# Shaping a minibinder against a bacterial NUDIX protein

A tryptophan on a helix near the target's C-terminus is the landmark of this site, with other hydrophobic residues around it and the edge of a β-sheet nearby. The target is a bacterial NUDIX domain-containing protein, and the binder is a 66-residue miniprotein.

Target sequence: MGNSPDPQEEAAFVESRGFRPQLFVPAGGRSPRPHDAVAALLVHEDGSYIMQLRDSKPEIFYPGHWGCFGGAVDSGETAEDALRRELREEIQFDMTGATRFTRFDFDFSPLGYSKVYRVYFEVKVSDAAFRRFVLREGADVQAFRGDKLLVTRRVTPYDAFAVWMHMSRPQSLSNPLGL

Starting binder: MFDFDLLKKAGKRQLAIYLNLLSTIKYIDGYSSKDIKQGIEKLLKMVEDNDDDDDDDDDFFDFFRR

Predicted complex (target, then binder):
């Protein structure tokens, strides 16, 4: 009967993990308002990750950093519908399919905000589709090798982490191509 | 499960960022608290074992200069 985690020990571990504002709030700055979000792991047919250079404005998280395309999930939207809308708005890309990959839950209550989620979908992108992107939001778009993203300081930490998880798919059944 | 070999080229600063992020995320789909705890322990050891104390990527110019 030691096969399950001790409920009291599990609760203590969850309780001990706290929000680290220095990860999201620039020194001397104010936190942007967090929101439920969706993001695309846009995987180019060559295995690289297509990322957006975020605008340099103070009201967004990690201005001037590379990150995944995506955005807020509006009231009454599913996460997948929000992603389809955001990709059309941001790069004029008609998403025909997406595979739900993971979800992070963040607790911003120490800063006076709600708890929020960030859902990642894998979206495969042909080279032809990538060449047709029309950038409508953000300062630039580029495809990066994943191993470069993992060591680049100008990538949002949560998106770099999602890329690490995506590259880390350890079971052959979960991602047979391992790319 | 996390593939730490993918982080072999990460400097101390980058490893610390991943450690802090993993310590901050409340829940991750498909990962138990045990998985997260093990990841934190491994990242902490990797930060401690990393001898790269100078993080030149913090220079005043953007990464295009490098």
């Amino acid at each position: 009967m030691g096969n399950s985690p001790d409920p009291q020990e599990e609760a203590a571990f969850v309780e001990s993990r706290g929000f680290r504002p220095q990860l999201f709030v620039p020194a001397g700055g104010r936190s942007p308002r967090p929101h439920d979000a969706v993001a695309a792991l846009l995987v180019h047919e060559d295995g690289s990750y297509i990322m957006q250079l975020r605008d340099s404005k103070p009201e967004i998280f990690y201005p001037g950093h590379w990150g995944c395309f995506g955005g807020a999930v509006d009231s009454g939207e599913t996460a997948e519908d929000a992603l389809r809308r955001e990709l059309r708005e941001e790069i004029q890309f008609d998403m025909t399919g997406a595979t739900r990959f993971t979800r992070f839950d963040f607790d911003f209550s120490p800063l006076g905000y709600s708890k929020v989620y960030r859902v990642y979908f894998e979206v495969k992108v042909s080279d032809a589709a990538f060449r047709r992107f029309v950038l409508r939001e953000g300062a630039d778009v580029q495809a990066f090798r994943g191993d470069k993203l993992l060591v680049t300081r100008r990538v949002t930490p949560y998106d770099a982490f999602a890329v690490w998880m995506h590259m880390s798919r350890p079971q052959s059944l979960s991602n047979p191509l391992g790319l | 499960m996390f593939d730490f070999d993918l982080l072999k080229k990460a400097g101390k600063r980058q490893l610390a960022i991943y450690l802090n992020l993993l310590s901050t995320i409340k829940y991750i789909d498909g990962y138990s608290s045990k998985d997260i705890k093990q990841g934190i322990e491994k990242l902490l050891k990797m930060v401690e074992d990393n001898d790269d104390d100078d993080d030149d990527d913090d220079d005043f110019f953007d990464f295009f200069r490098r």

Nothing here is measured: the structures are predictions, and each gain or loss in binding is a computer model's judgment of them. Each design modifies the running best, initially the starting binder, and is compared with it.

## 1. A10Y+F63L

Binder A10, in a loop, only grazes target V151, and F63, in the third helix, has no consistent partner. The design is far inferior by the score. The model cannot place it reliably, so there are no new contacts to explain the drop or assign it to either change.

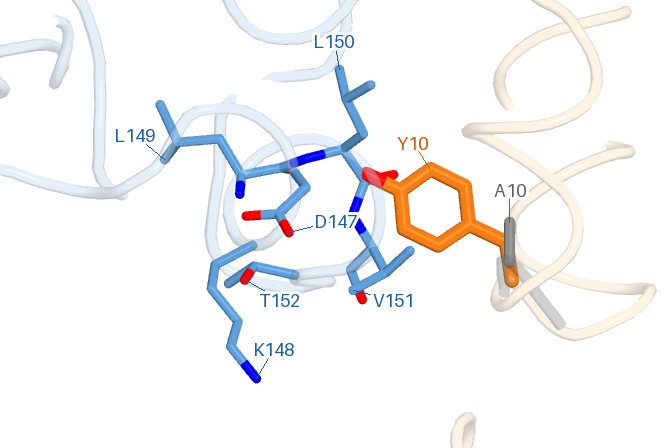
A10Y overlaid on the earlier pose near target L150, V151 and T152, with the old side chain gray, the new one orange and target residues blue. The close-ups each come from a single predicted structure, whose polar contacts are dashed; the discussion ignores those that don't recur across predictions.

## 2. K26Q

K26, in the binder's strand, pairs its backbone with target D105 and hydrogen-bonds to V14 and R17. Glutamine scores about the same, and the running best stands. Q26 loses the side-chain hydrogen bonds but keeps its backbone bonds and rests against D105 and D107. The backbone probably matters more here than the positive charge.

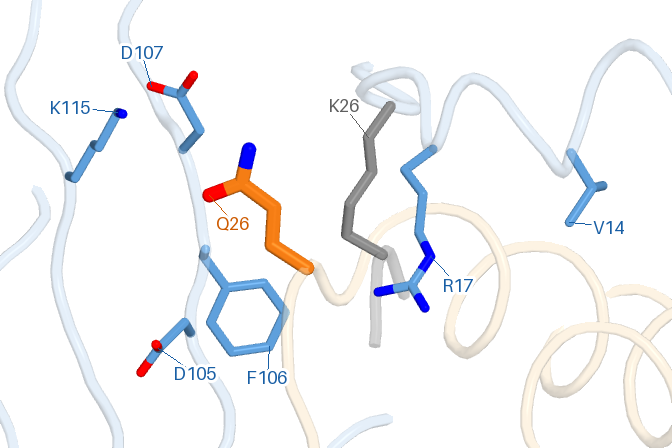
K26Q with target V14, R17, D105 and D107.

## 3. F4L+D29Y

Binder F4 leans on the tryptophan, target W164. D29 forms a salt bridge with target R100, touches T102 and pairs its backbone with R103. In silico, this design underperforms badly.

L4 still reaches W164, but Y29 has no salt bridge and pairs with target F101 instead as the binder repositions. Losing either the aromatic ring or the charge could be responsible.

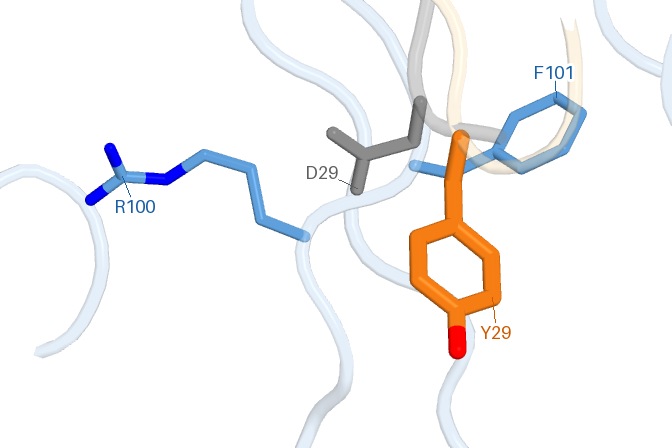
D29Y near target R100 and F101, with the old binder overlaid on the new pose.

## 4. L7N+D29M

Binder L7 lies against target L150 and W164, while D29 holds the salt bridge to R100. The result is inferior by a wide scoring margin, with no trustworthy placement of the binder. Asparagine is a polar group in a greasy spot, and methionine cannot form a salt bridge, so both changes are suspects.

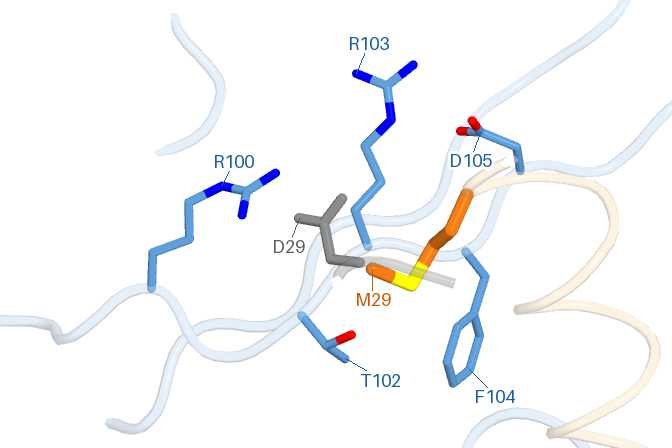
D29M overlaid on the earlier pose, beside target R100, T102 and R103.

## 5. I28P+K37A

I28, in the binder's strand, nestles among target F104, F161 and M165, and K37, in the second helix, contacts target F13. The pair underperforms in silico.

In the altered pose, P28 only brushes T102 and A37 has no lasting contact. Proline lacks a backbone NH and suits strands poorly, which is a plausible cause, though the lost F13 contact may also count.

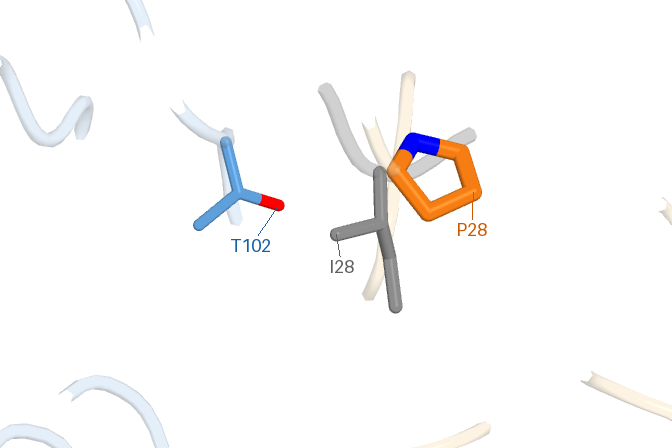
I28P near target T102, with the old binder overlaid on the new pose.

## 6. D29E+F63Y

Binder D29 bridges to target R100, whereas F63 has no regular contact. This design is superior by the score and becomes the running best.

E29 keeps the salt bridge and the R103 pairing, and adds a backbone hydrogen bond to T102. Binder Y63 settles against target Y62 and H65 and hydrogen-bonds to the Y62 backbone. The longer acid and the added hydroxyl could each help, and their contributions cannot be separated.

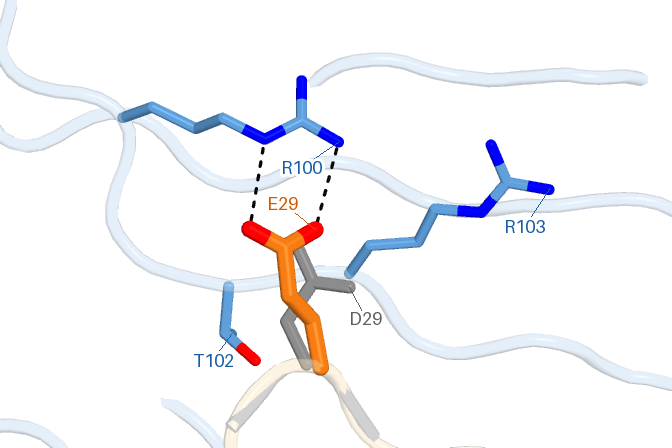
D29E with target R100, T102 and R103.

## 7. I17E+R66Q

I17, in the binder's first helix, rests on target P157, and the terminal R66 just skims target A27. By the score, the variant is inferior.

E17 makes only marginal contact with V155 and P157, and Q66 has no stable partner. The binder moves, and its L21 loses target L23 and P157. A carboxylate probably suits the nonpolar proline ring poorly, though it is not tested alone.

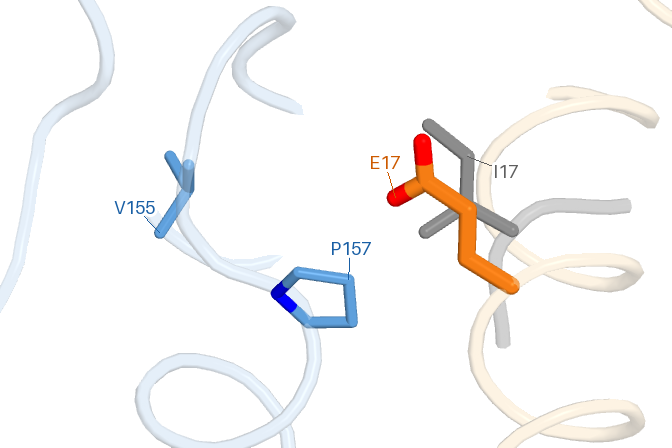
I17E beside target V155 and P157.

## 8. L6V+Y63F

Binder L6 touches target W164 and M167, and Y63 sits against target Y62 and H65. The combination heavily underperforms the running best in silico.

The pose changes, with V6 meeting L150 instead of its former partners. F63 still touches Y62 but loses H65 and the hydrogen bond. Valine may be too short to cover the tryptophan, but the missing hydroxyl could contribute too.

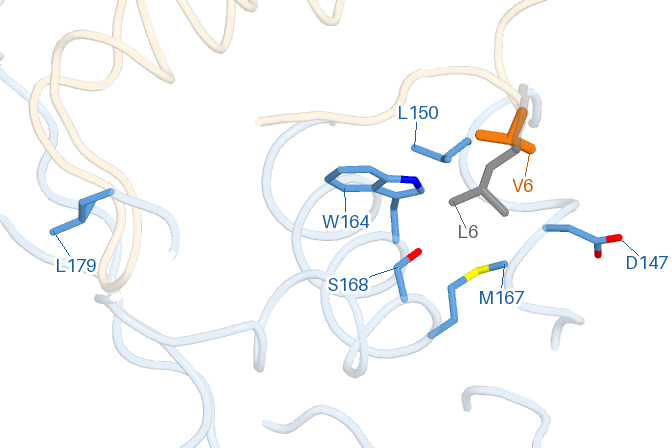
L6V among target L150, W164 and M167.

## 9. K26R

In the running best, binder K26 contacts target V14, R17 and D107 and pairs with the D105 backbone. Arginine leaves the score essentially level and is not kept. R26 retains only the D105 pairing, again suggesting that the other contacts are dispensable.

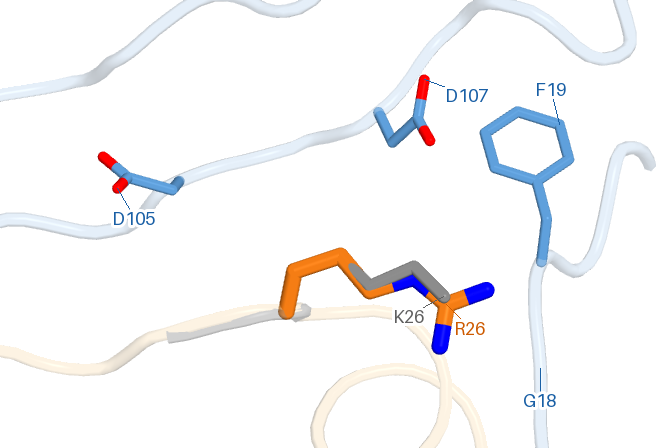
K26R near target D105 and D107, with the old binder overlaid on the new pose.

## 10. E29K+F64Y

Binder E29 carries the salt bridge to target R100. F64, near the binder's end, lies against target P26 and A27, sharing a backbone bond with the latter. Together, the changes make a design that is inferior by the score.

K29 pairs with F101 instead of R103 in a rearranged complex, while Y64 keeps P26 and trades A27 for target Y62. Replacing R100's acidic partner with a positive charge is a likely cost, although F64Y clouds the comparison.

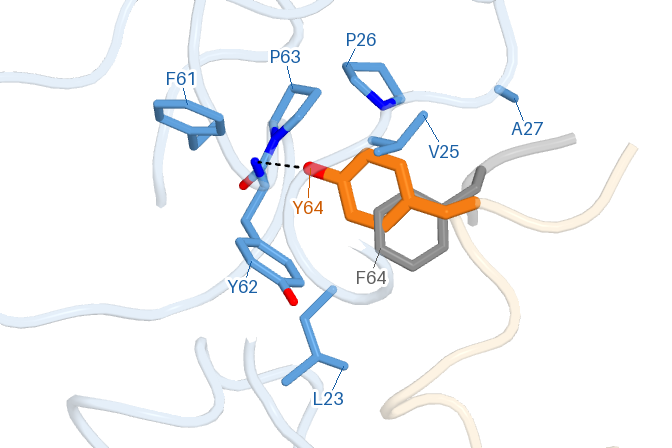
F64Y near target P26, A27 and Y62.

## 11. F4L

This time the only change is at binder F4, whose ring rests on target W164. The design underperforms by a large margin in silico.

L4 still touches the tryptophan, but the binder shifts, losing the bond from its D3 to target S168 and the contact from its Y18 to F161. Leucine is hydrophobic too, so the broad, flat ring seems to be what counts. This change alone could have accounted for the drop in design 3.

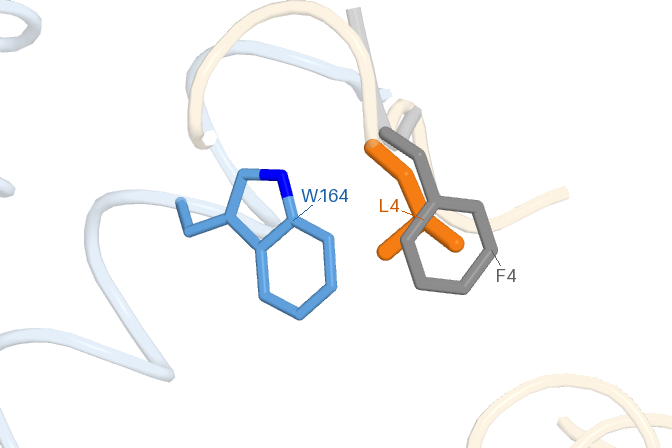
F4L against target W164.

## 12. L21V

L21, in the binder's first helix, is surrounded by target L23, P157, Y158 and F161. Valine outperforms leucine in silico, so this design takes over as the running best.

V21 gives up L23 but keeps the others. Elsewhere, binder Y18 gains W164 and D59 reaches target R154, while the backbone bonds to target R17 and T102 disappear. The smaller side chain may let the helix seat more comfortably, though the contacts do not settle the reason.

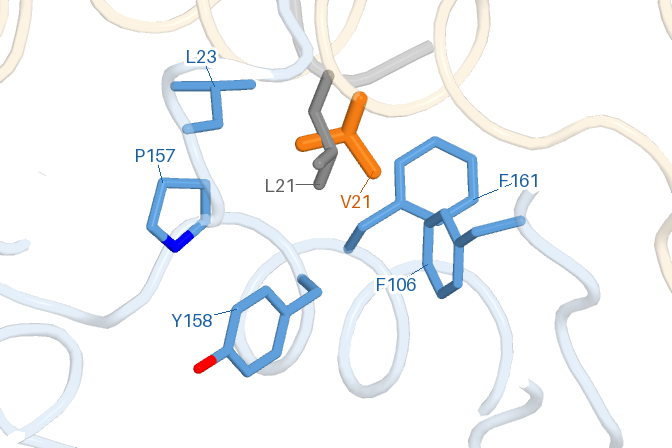
L21V with target L23, F106, P157, Y158 and F161.

## 13. Y31E

Y31, in the loop after the binder's strand, lies against target M165. The score is practically unchanged with glutamate, and tyrosine stays. E31 hardly reaches M165 and the binder moves, so this aromatic contact appears to contribute little.

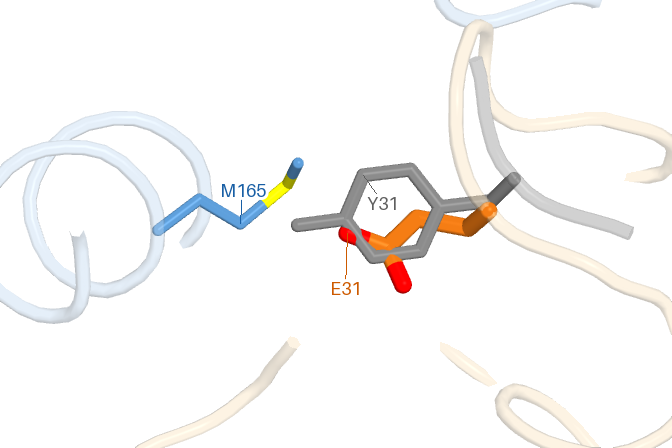
Y31E beside target M165.

## 14. F4N+R65I

Binder F4 sits on target W164, and R65 makes glancing contact with target A27. The score rates this design as greatly inferior.

N4 still touches W164, and I65 is as marginal as the arginine was. With leucine already costly at position 4, the lost ring is the likelier cause, although R65I is never tested separately.

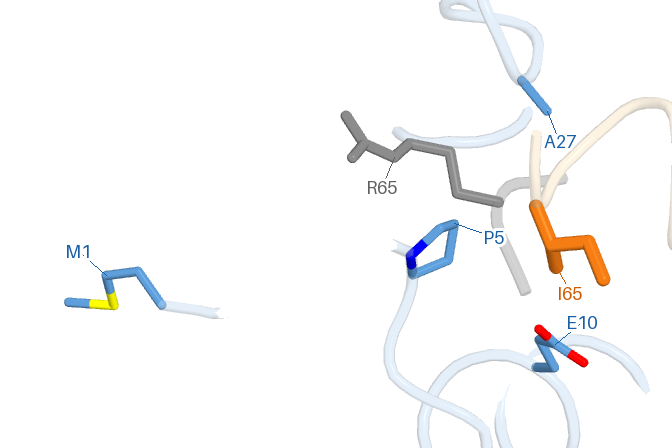
R65I with target M1, P5, E10 and A27.

## 15. L7Q

Binder L7 spans target L150 and W164. Putting glutamine there makes the design underperform sharply in silico.

Q7 keeps W164 but loses L150, and the binder changes position. An amide is probably a poor filler between these hydrophobic side chains, which also fits the result with asparagine in design 4.

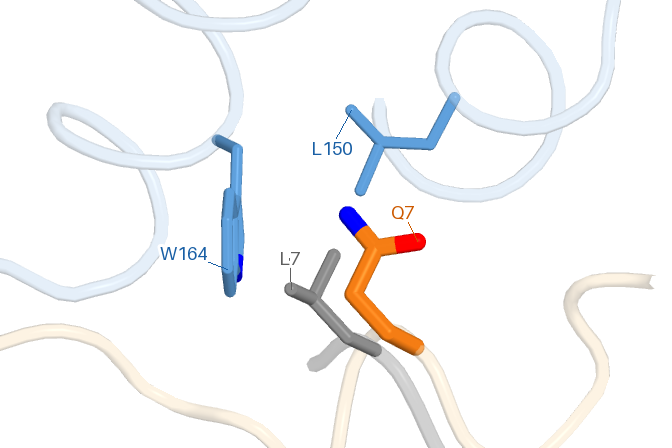
L7Q with target L150 and W164.

## 16. N20M+K26D

Binder N20 touches target R20, and K26 now holds only its backbone pairing with D105. The design comes out about even by the score and is not carried forward.

M20 adds contact with target L23. D26 keeps the pairing and forms a salt bridge with target K115, but also sits near the like-charged D107. These effects may cancel, or each may simply be small.

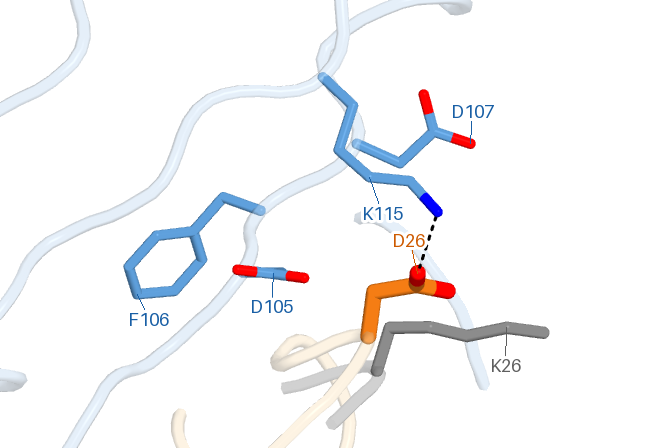
K26D among target D105, D107 and K115.

## What this target wants from a binder

The overall best is design 12, which carries L21V+D29E+F63Y. It is superior to the starting binder by the score, and its interface is predicted with confidence.

Final binder: MFDFDLLKKAGKRQLAIYLNVLSTIKYIEGYSSKDIKQGIEKLLKMVEDNDDDDDDDDDFFDYFRR

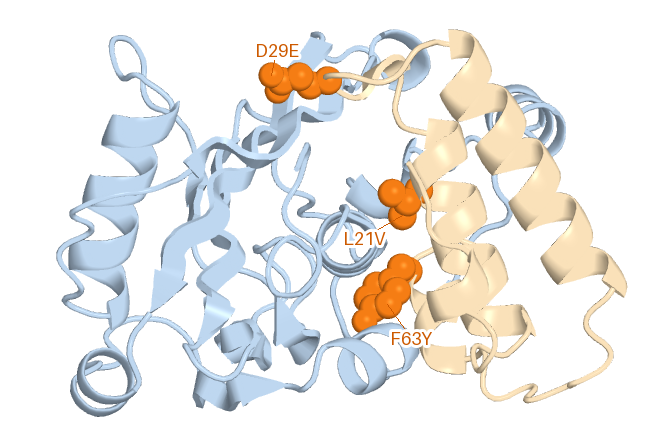
The whole final complex, with the target pale blue, the binder pale orange and the side chains that differ from the start as orange spheres.

Above all, the predictions favor hydrophobic cover for target W164 and L150. Keep the aromatic ring at binder position 4 and leucine at 7, since single changes at either are very costly. Leucine at 6 is also the safer choice, on weaker evidence.

Against target P157, Y158 and F161, the model prefers valine to leucine at binder position 21. Isoleucine at 17 looks worth keeping, and so does isoleucine at 28, where the binder's strand meets target F104 and M165.

Along the sheet edge, the favored arrangement has backbone pairing with target R103 and D105 and an acid at binder position 29 facing R100. Glutamate there and tyrosine at 63, against target Y62 and H65, are supported only as a pair. Binder positions 26 and 31, and perhaps 20, tolerate substitution with little change in predicted binding.

The predictions argue against smaller or polar side chains beside the tryptophan. More tentatively, because those changes come in pairs, avoid a charge at 17, proline in the strand and loss of the acid at 29.